# Reshaping a minibinder for a lipocalin-like protein

The starting design was a 78-residue minibinder that rested two of its helices against a lipocalin-like domain-containing protein from Odoribacteraceae. All structures and binding effects here were computed, not measured.

Target sequence: MKKHLLYLCLLLSGLFVACGEDDNDNKIYQLQGTWTVQNKAVKVWPREGGQTEALALEDSLLQYTFLEENSEIIFHNDSISLTISYMGFTQPGTYACSLRKNILNIVPPDNLPLILEGTVNLNSPILEFTFTTESYMTILQLLHPSFYDRILSANVSYILQRNE

Starting binder: SEEARIKAELAGYAAELYQLKDDYWELFSDDNRQRLRNLVGAFDEFVAAGKPPLILKKTVQIYIWLLKANIEQVLAAQ

Modelled complex:
Amino acid sequence: MKKHLLYLCLLLSGLFVACGEDDNDNKIYQLQGTWTVQNKAVKVWPREGGQTEALALEDSLLQYTFLEENSEIIFHNDSISLTISYMGFTQPGTYACSLRKNILNIVPPDNLPLILEGTVNLNSPILEFTFTTESYMTILQLLHPSFYDRILSANVSYILQRNE
Amino acid sequence: SEEARIKAELAGYAAELYQLKDDYWELFSDDNRQRLRNLVGAFDEFVAAGKPPLILKKTVQIYIWLLKANIEQVLAAQ
Repeated sequence: MKKHLLYLCLLLSGLFVACGEDDNDNKIYQLQGTWTVQNKAVKVWPREGGQTEALALEDSLLQYTFLEENSEIIFHNDSISLTISYMGFTQPGTYACSLRKNILNIVPPDNLPLILEGTVNLNSPILEFTFTTESYMTILQLLHPSFYDRILSANVSYILQRNE
Repeated sequence: SEEARIKAELAGYAAELYQLKDDYWELFSDDNRQRLRNLVGAFDEFVAAGKPPLILKKTVQIYIWLLKANIEQVLAAQ
């Protein structure tokens, strides 16, 4: 039956076209350059206590985000350079990164047991980065288990401004 | 067992964290000493709260990385 072969060829052709249409690797090129952290925000959905508990936890967790306001981030090729700030420690470094669709993945240094992943929303000259819920909840579990125990879900967002 | 292996690895990493604190204590400024007390204090609280050994192992690996990076920066500045 030649009709079935034709439909199979059309289906396979559609699969190949769909695969080619989903290539978003060129978007990391749009991130290239130097950016400044303008703002950061924490959003919390607490286990108990509603909005009052949410606001208290959000305020507390703002001290434990990894990027300080006014710090610089540099995308160059498949790498990101930034300064991690945590509990008063600072660590400048350059890390491998990749962008697939709108998900930026940063390879953690020295095989650290972290998932460093978030969504990017580029509206030049503004870039918003938000950790995925899974990425940020893992960070909380490992680094802030007492906060983790009070939280159903949370994330952290950064607003980045492209430097001139 | 897997649990015994994780506990042994945790004990080794915990010993390393405490040793780094002790070995480099005199190198640190008062501000860095307070940050170090806060970091080690947080780990001690997690242990006292009975967090699972696998979680504690991952936490202390991150804390060792932060501390080593800071030590390297302080030494390079001399």

Binder helix 2 lay against target M87, G88 and F89. Helix 3 crossed a largely hydrophobic stretch including target Y86, L112, P113, L142 and L143, and the connecting loop reached target D149. Each mutant was built on and compared with the baseline, the best design up to that point.

## 1. L39→I, F46→L and I62→M

In helix 2, L39 touched target M87 and F89, and F46 met target P145. In helix 3, I62 sat among target L114, L142 and L143. Modelled with the target, this mutant was seemingly a far weaker binder and was dropped. No reliable pose emerged. Reshaping three hydrophobic contacts may have spoiled the fit, but no single substitution could be blamed.

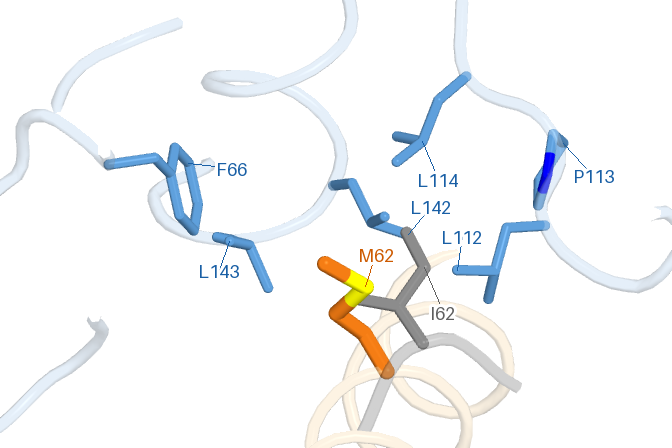
I62→M near target L114, L142 and L143, with the old side chain gray, the new one orange and target residues blue. Each close-up shows one of several predicted models, with close polar atoms joined by dashes; the description keeps to bonds found in a majority of the models.

## 2. L36→V

L36, in helix 2, only grazed target F89. The substitution was worth a look because it improved predicted binding, and it entered the baseline. Valine packed against F89, although binder R35 lost its hydrogen bond to the target G88 backbone. The shorter side chain may have let the ring settle more snugly.

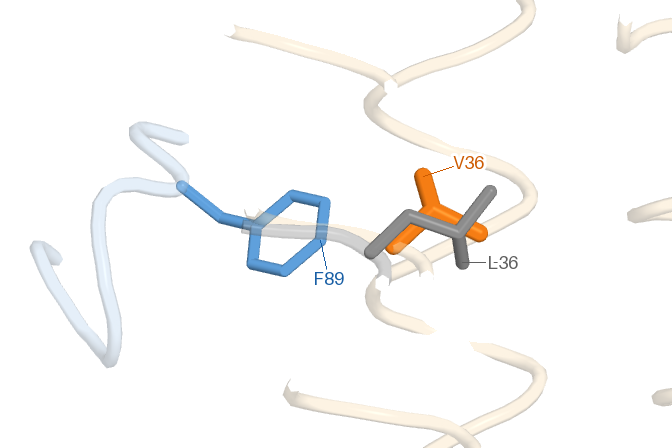
L36→V beside target F89.

## 3. L39→A, F46→Y and L66→E

L39 contacted target F89, F46 met target P145, and L66 in helix 3 leaned on target Y86. Incorporating these substitutions was predicted to reduce affinity sharply, so the baseline stood. With no trustworthy pose, the cause was uncertain. Removing hydrophobic bulk and putting a charge against an aromatic patch were both plausible costs.

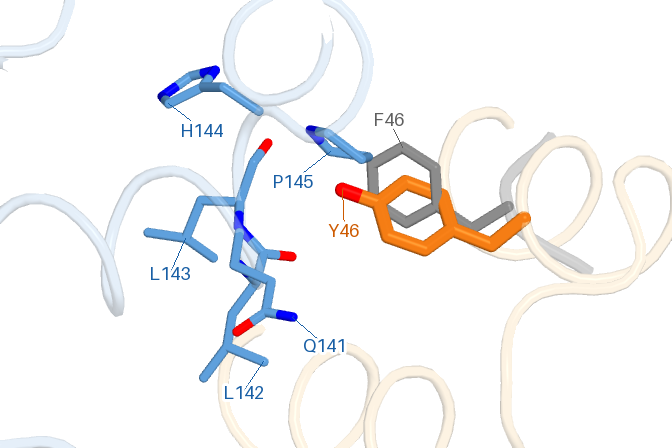
F46→Y near target L143, H144 and P145, with the mutant laid onto the earlier design's pose.

## 4. K58→M, T59→S and L66→I

Along helix 3, K58 touched target P113 and L142, T59 hydrogen-bonded to the L142 backbone, and L66 met target Y86. The modelled mutant appeared to bind more strongly, and all three substitutions were carried forward. M58 and S59 preserved the old contacts, while I66 reached target F89 as well as Y86. That extra packing was a possible reason, though contacts also shifted elsewhere and this mutant alone could not assign credit.

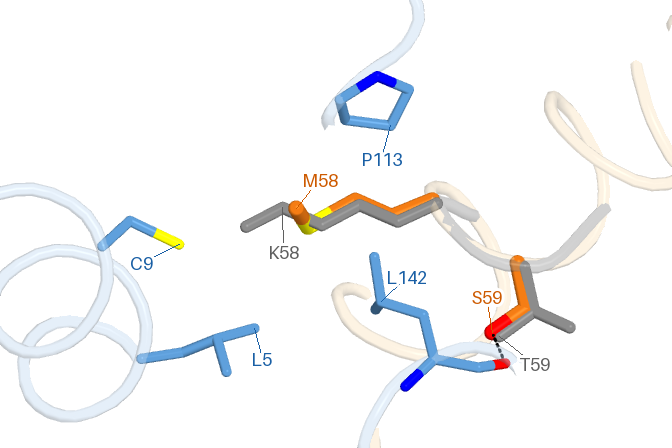
K58→M and T59→S near target P113 and L142, with the old binder laid onto the new pose.

## 5. Q61→L, W65→V and Q73→S

In helix 3, Q61 skimmed target L112 and P113, W65 spanned target Q91, P109, D110 and L112, and Q73 hydrogen-bonded to the target T90 backbone. The combination merited attention because it impaired predicted binding, and it was set aside. L61 stayed marginal, V65 held only L112, and S73 had no steady partner. Losing the broad indole ring, the hydrogen bond or both probably outweighed contacts gained nearby.

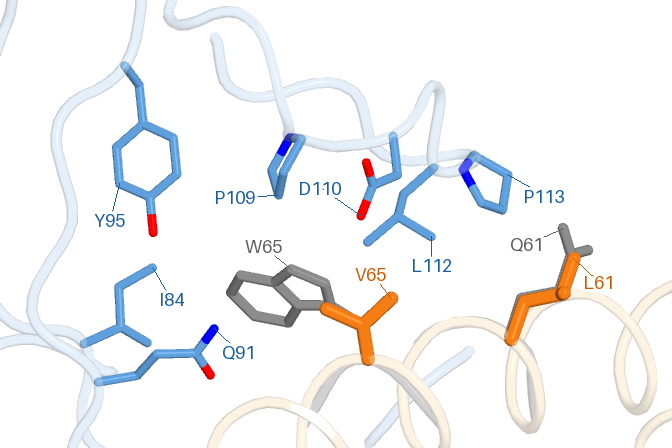
W65→V and Q61→L near target Q91, P109, D110, L112 and P113.

## 6. K51→R

K51, in the binder's loop, lay against target P145 and formed a salt bridge with target D149. Incorporating arginine was predicted to boost affinity, making this the new baseline. R51 kept both interactions, while binder L39 and Y63 gained contact with target Y86, including a hydrogen bond from Y63. Arginine's longer reach and flat guanidinium group may have suited the carboxylate and seated the helices better.

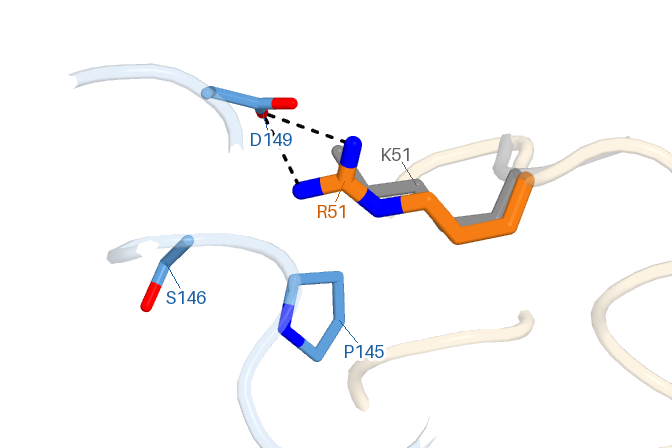
K51→R beside target P145, S146 and D149.

## 7. Y63→F

Y63, in helix 3, touched target Y86 and L143 and hydrogen-bonded to Y86. In the modelled complex, the mutant seemed no different as a binder, so tyrosine stayed. Phenylalanine retained both packing contacts without the hydrogen bond, suggesting that the hydroxyl added little.

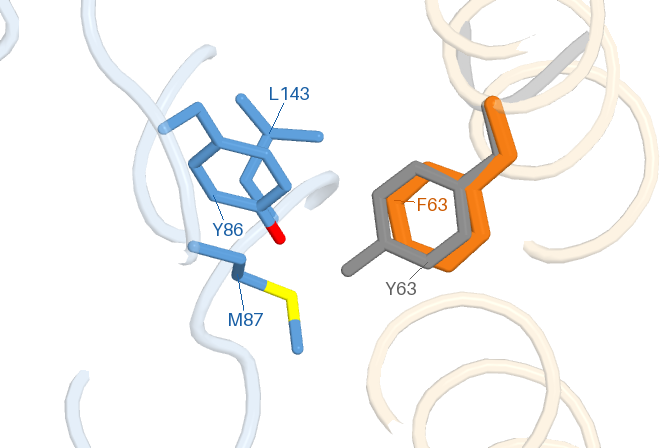
Y63→F beside target Y86, M87 and L143.

## 8. R35→L

R35, in helix 2, rested on target G88 and F89. The substitution was of interest because it hardly moved predicted binding, and it was not adopted. Leucine covered the same two residues, so arginine's charge was probably dispensable here.

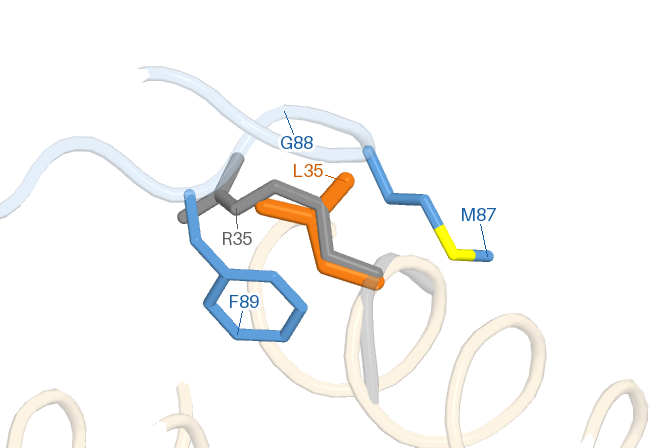
R35→L beside target M87, G88 and F89.

## 9. N70→L

N70, in helix 3, also touched target F89. Incorporating leucine was predicted to leave affinity about the same, and the baseline held. L70 kept that contact, and binder R35 regained its hydrogen bond to target G88. Perhaps this position was too peripheral for extra hydrophobicity to pay.

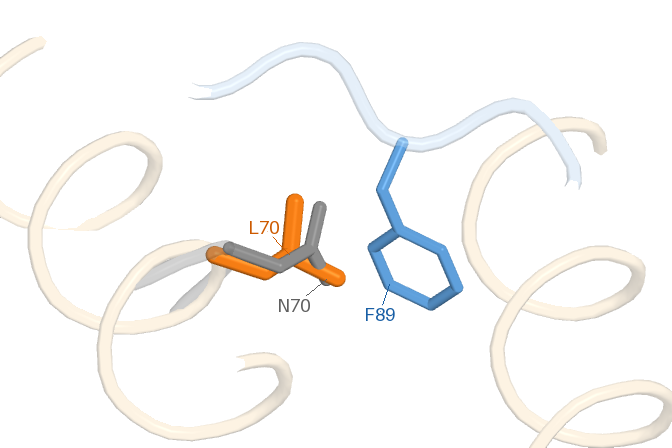
N70→L beside target F89.

## 10. N38→V, F46→M and W65→Q

N38, in helix 2, brushed target M87, F46 met target P145, and W65 covered target I84, Q91, P109, D110 and L112. Modelled in complex, the mutant looked like a weaker binder and was rejected. V38 packed against M87, and M46 kept P145. Q65 hydrogen-bonded to Q91 but let go of I84 and D110. As in mutant 5, losing tryptophan's wide face was a plausible cause, though not an isolated one.

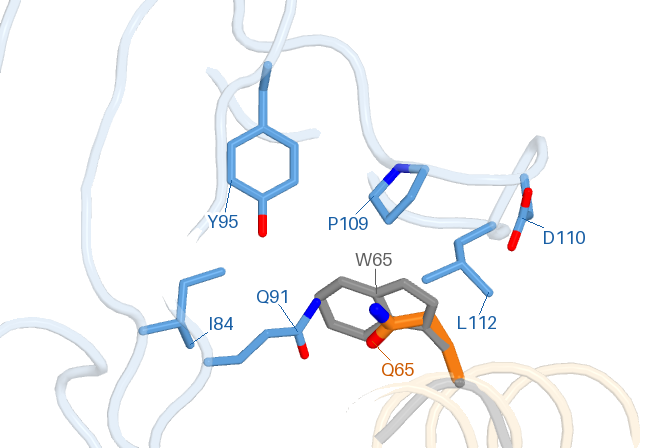
W65→Q near target I84, Q91, P109, D110 and L112.

## 11. F46→L, M58→D and Q61→I

F46 contacted target P145, M58 lay on target P113 and L142, and Q61 also touched P113. This set was notable for weakening predicted binding, and it went no further. Each new residue kept its predecessor's partners, so the local contacts explained little. Aspartate may have paid a desolvation cost beside nonpolar residues, and binder L39 and Y63 lost touch with target Y86.

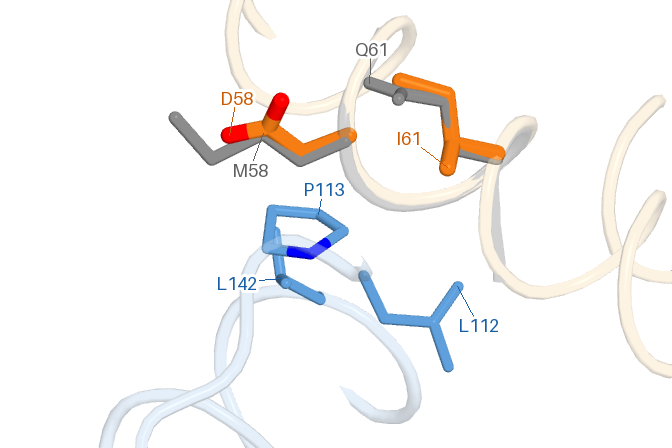
M58→D and Q61→I near target L112, P113 and L142.

## 12. M58→K

M58, lying against target P113 and L142, was returned to the starting lysine. This was not predicted to alter affinity appreciably, so methionine remained. Lysine made the same contacts, probably through its hydrocarbon stem, which can hold a charge farther out than aspartate can. K58→M therefore seemed unlikely to have driven mutant 4's gain.

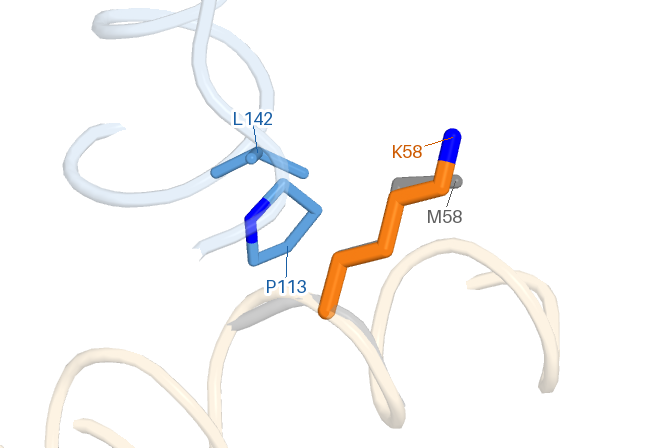
M58→K beside target P113 and L142.

## 13. L39→A

L39 sat against the rings of target Y86 and F89. The alanine mutant was seemingly a far weaker binder when modelled, and it was discarded. A39 scarcely reached target M87 and F89, and binder Y63 also parted from Y86. A methyl group probably left a gap that hydrogen bonds gained elsewhere could not offset.

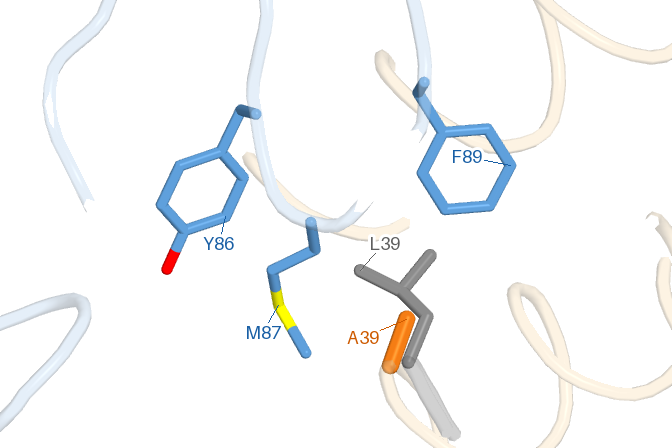
L39→A beside target Y86, M87 and F89.

## 14. I66→L

I66, which touched target Y86 and F89, was returned to leucine. The reversal was informative because it impaired predicted binding, so isoleucine stayed. L66 lost F89, and binder L39 and Y63 lost Y86. Since these side chains are isomers, the branching position likely mattered, supporting a role for I66 in mutant 4.

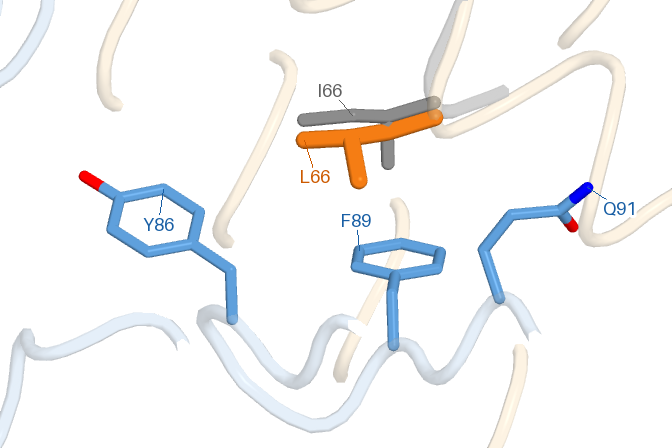
I66→L beside target Y86, F89 and Q91.

## 15. L39→Y

L39, packed against target Y86 and F89, was exchanged for tyrosine. Incorporating it was predicted to reduce affinity, and the baseline was unchanged. Y39 made only glancing contact with target Y86 through F89, and binder R35 and V36 lost F89. The larger side chain may have propped helix 2 away from the target.

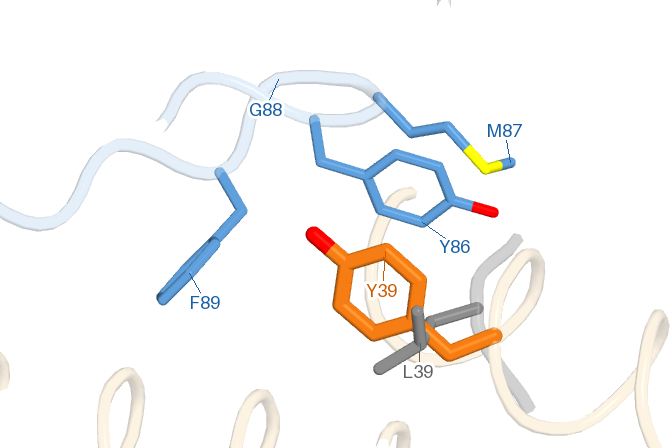
L39→Y beside target Y86, M87, G88 and F89.

## 16. L39→F

Phenylalanine next replaced L39 against target Y86 and F89. The modelled mutant appeared to bind more weakly, so leucine was retained. F39 touched both rings and target M87, but binder I55 lost target L142 and Y63 lost Y86. With no hydroxyl to blame, the ring's bulk seemed the likely problem for both aromatic replacements.

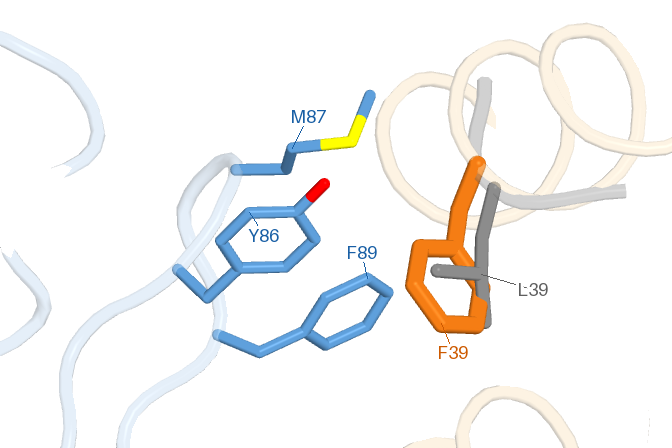
L39→F beside target Y86, M87 and F89.

## 17. R51→W

R51 rested on target P145 and paired with target D149. The substitution deserved a look because it severely impaired predicted binding, and it was not kept. Tryptophan still met P145 but could not form the salt bridge, and binder L39 and Y63 lost target Y86. Bulk apparently could not stand in for positive charge.

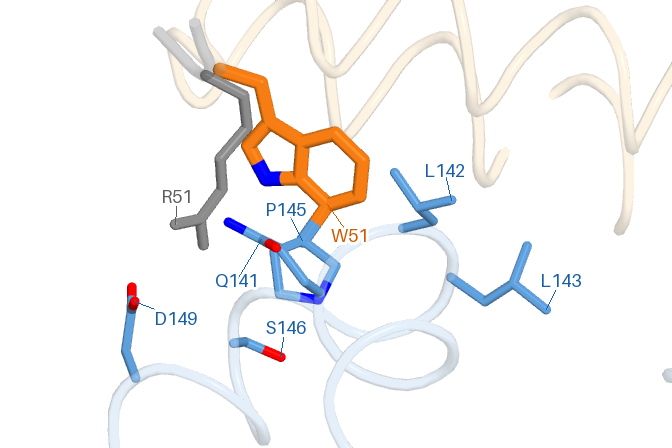
R51→W near target P145, S146 and D149.

## What this target wants from a binder

The best design was mutant 6, carrying L36→V, K51→R, K58→M, T59→S and L66→I. It was predicted to bind far better than the start, with a confidently modelled interface.

Final binder: SEEARIKAELAGYAAELYQLKDDYWELFSDDNRQRVRNLVGAFDEFVAAGRPPLILKMSVQIYIWILKANIEQVLAAQ

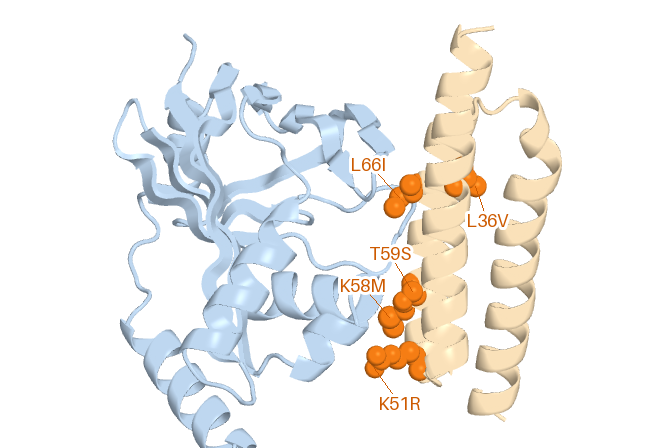
The final complex, with the target pale blue, the binder pale orange and side chains that differ from the start as orange spheres.

The predictions favored closely fitted aliphatic side chains around target Y86 and F89: valine at binder position 36, leucine at 39 and isoleucine at 66. They also favored a positive charge at 51, facing target D149, with arginine ahead of lysine. Binder F46, I62 and W65 looked worth preserving for their packing, although they were only ever changed alongside other residues.

Other binder positions seemed more forgiving, accepting arginine or leucine at 35, methionine or lysine at 58, tyrosine or phenylalanine at 63, and asparagine or leucine at 70. The predictions argued most clearly against shrinking L39 to alanine or trading the salt bridge at 51 for bulk. They also disfavored aromatic rings at 39 and, less certainly, acidic residues at 58 or 66.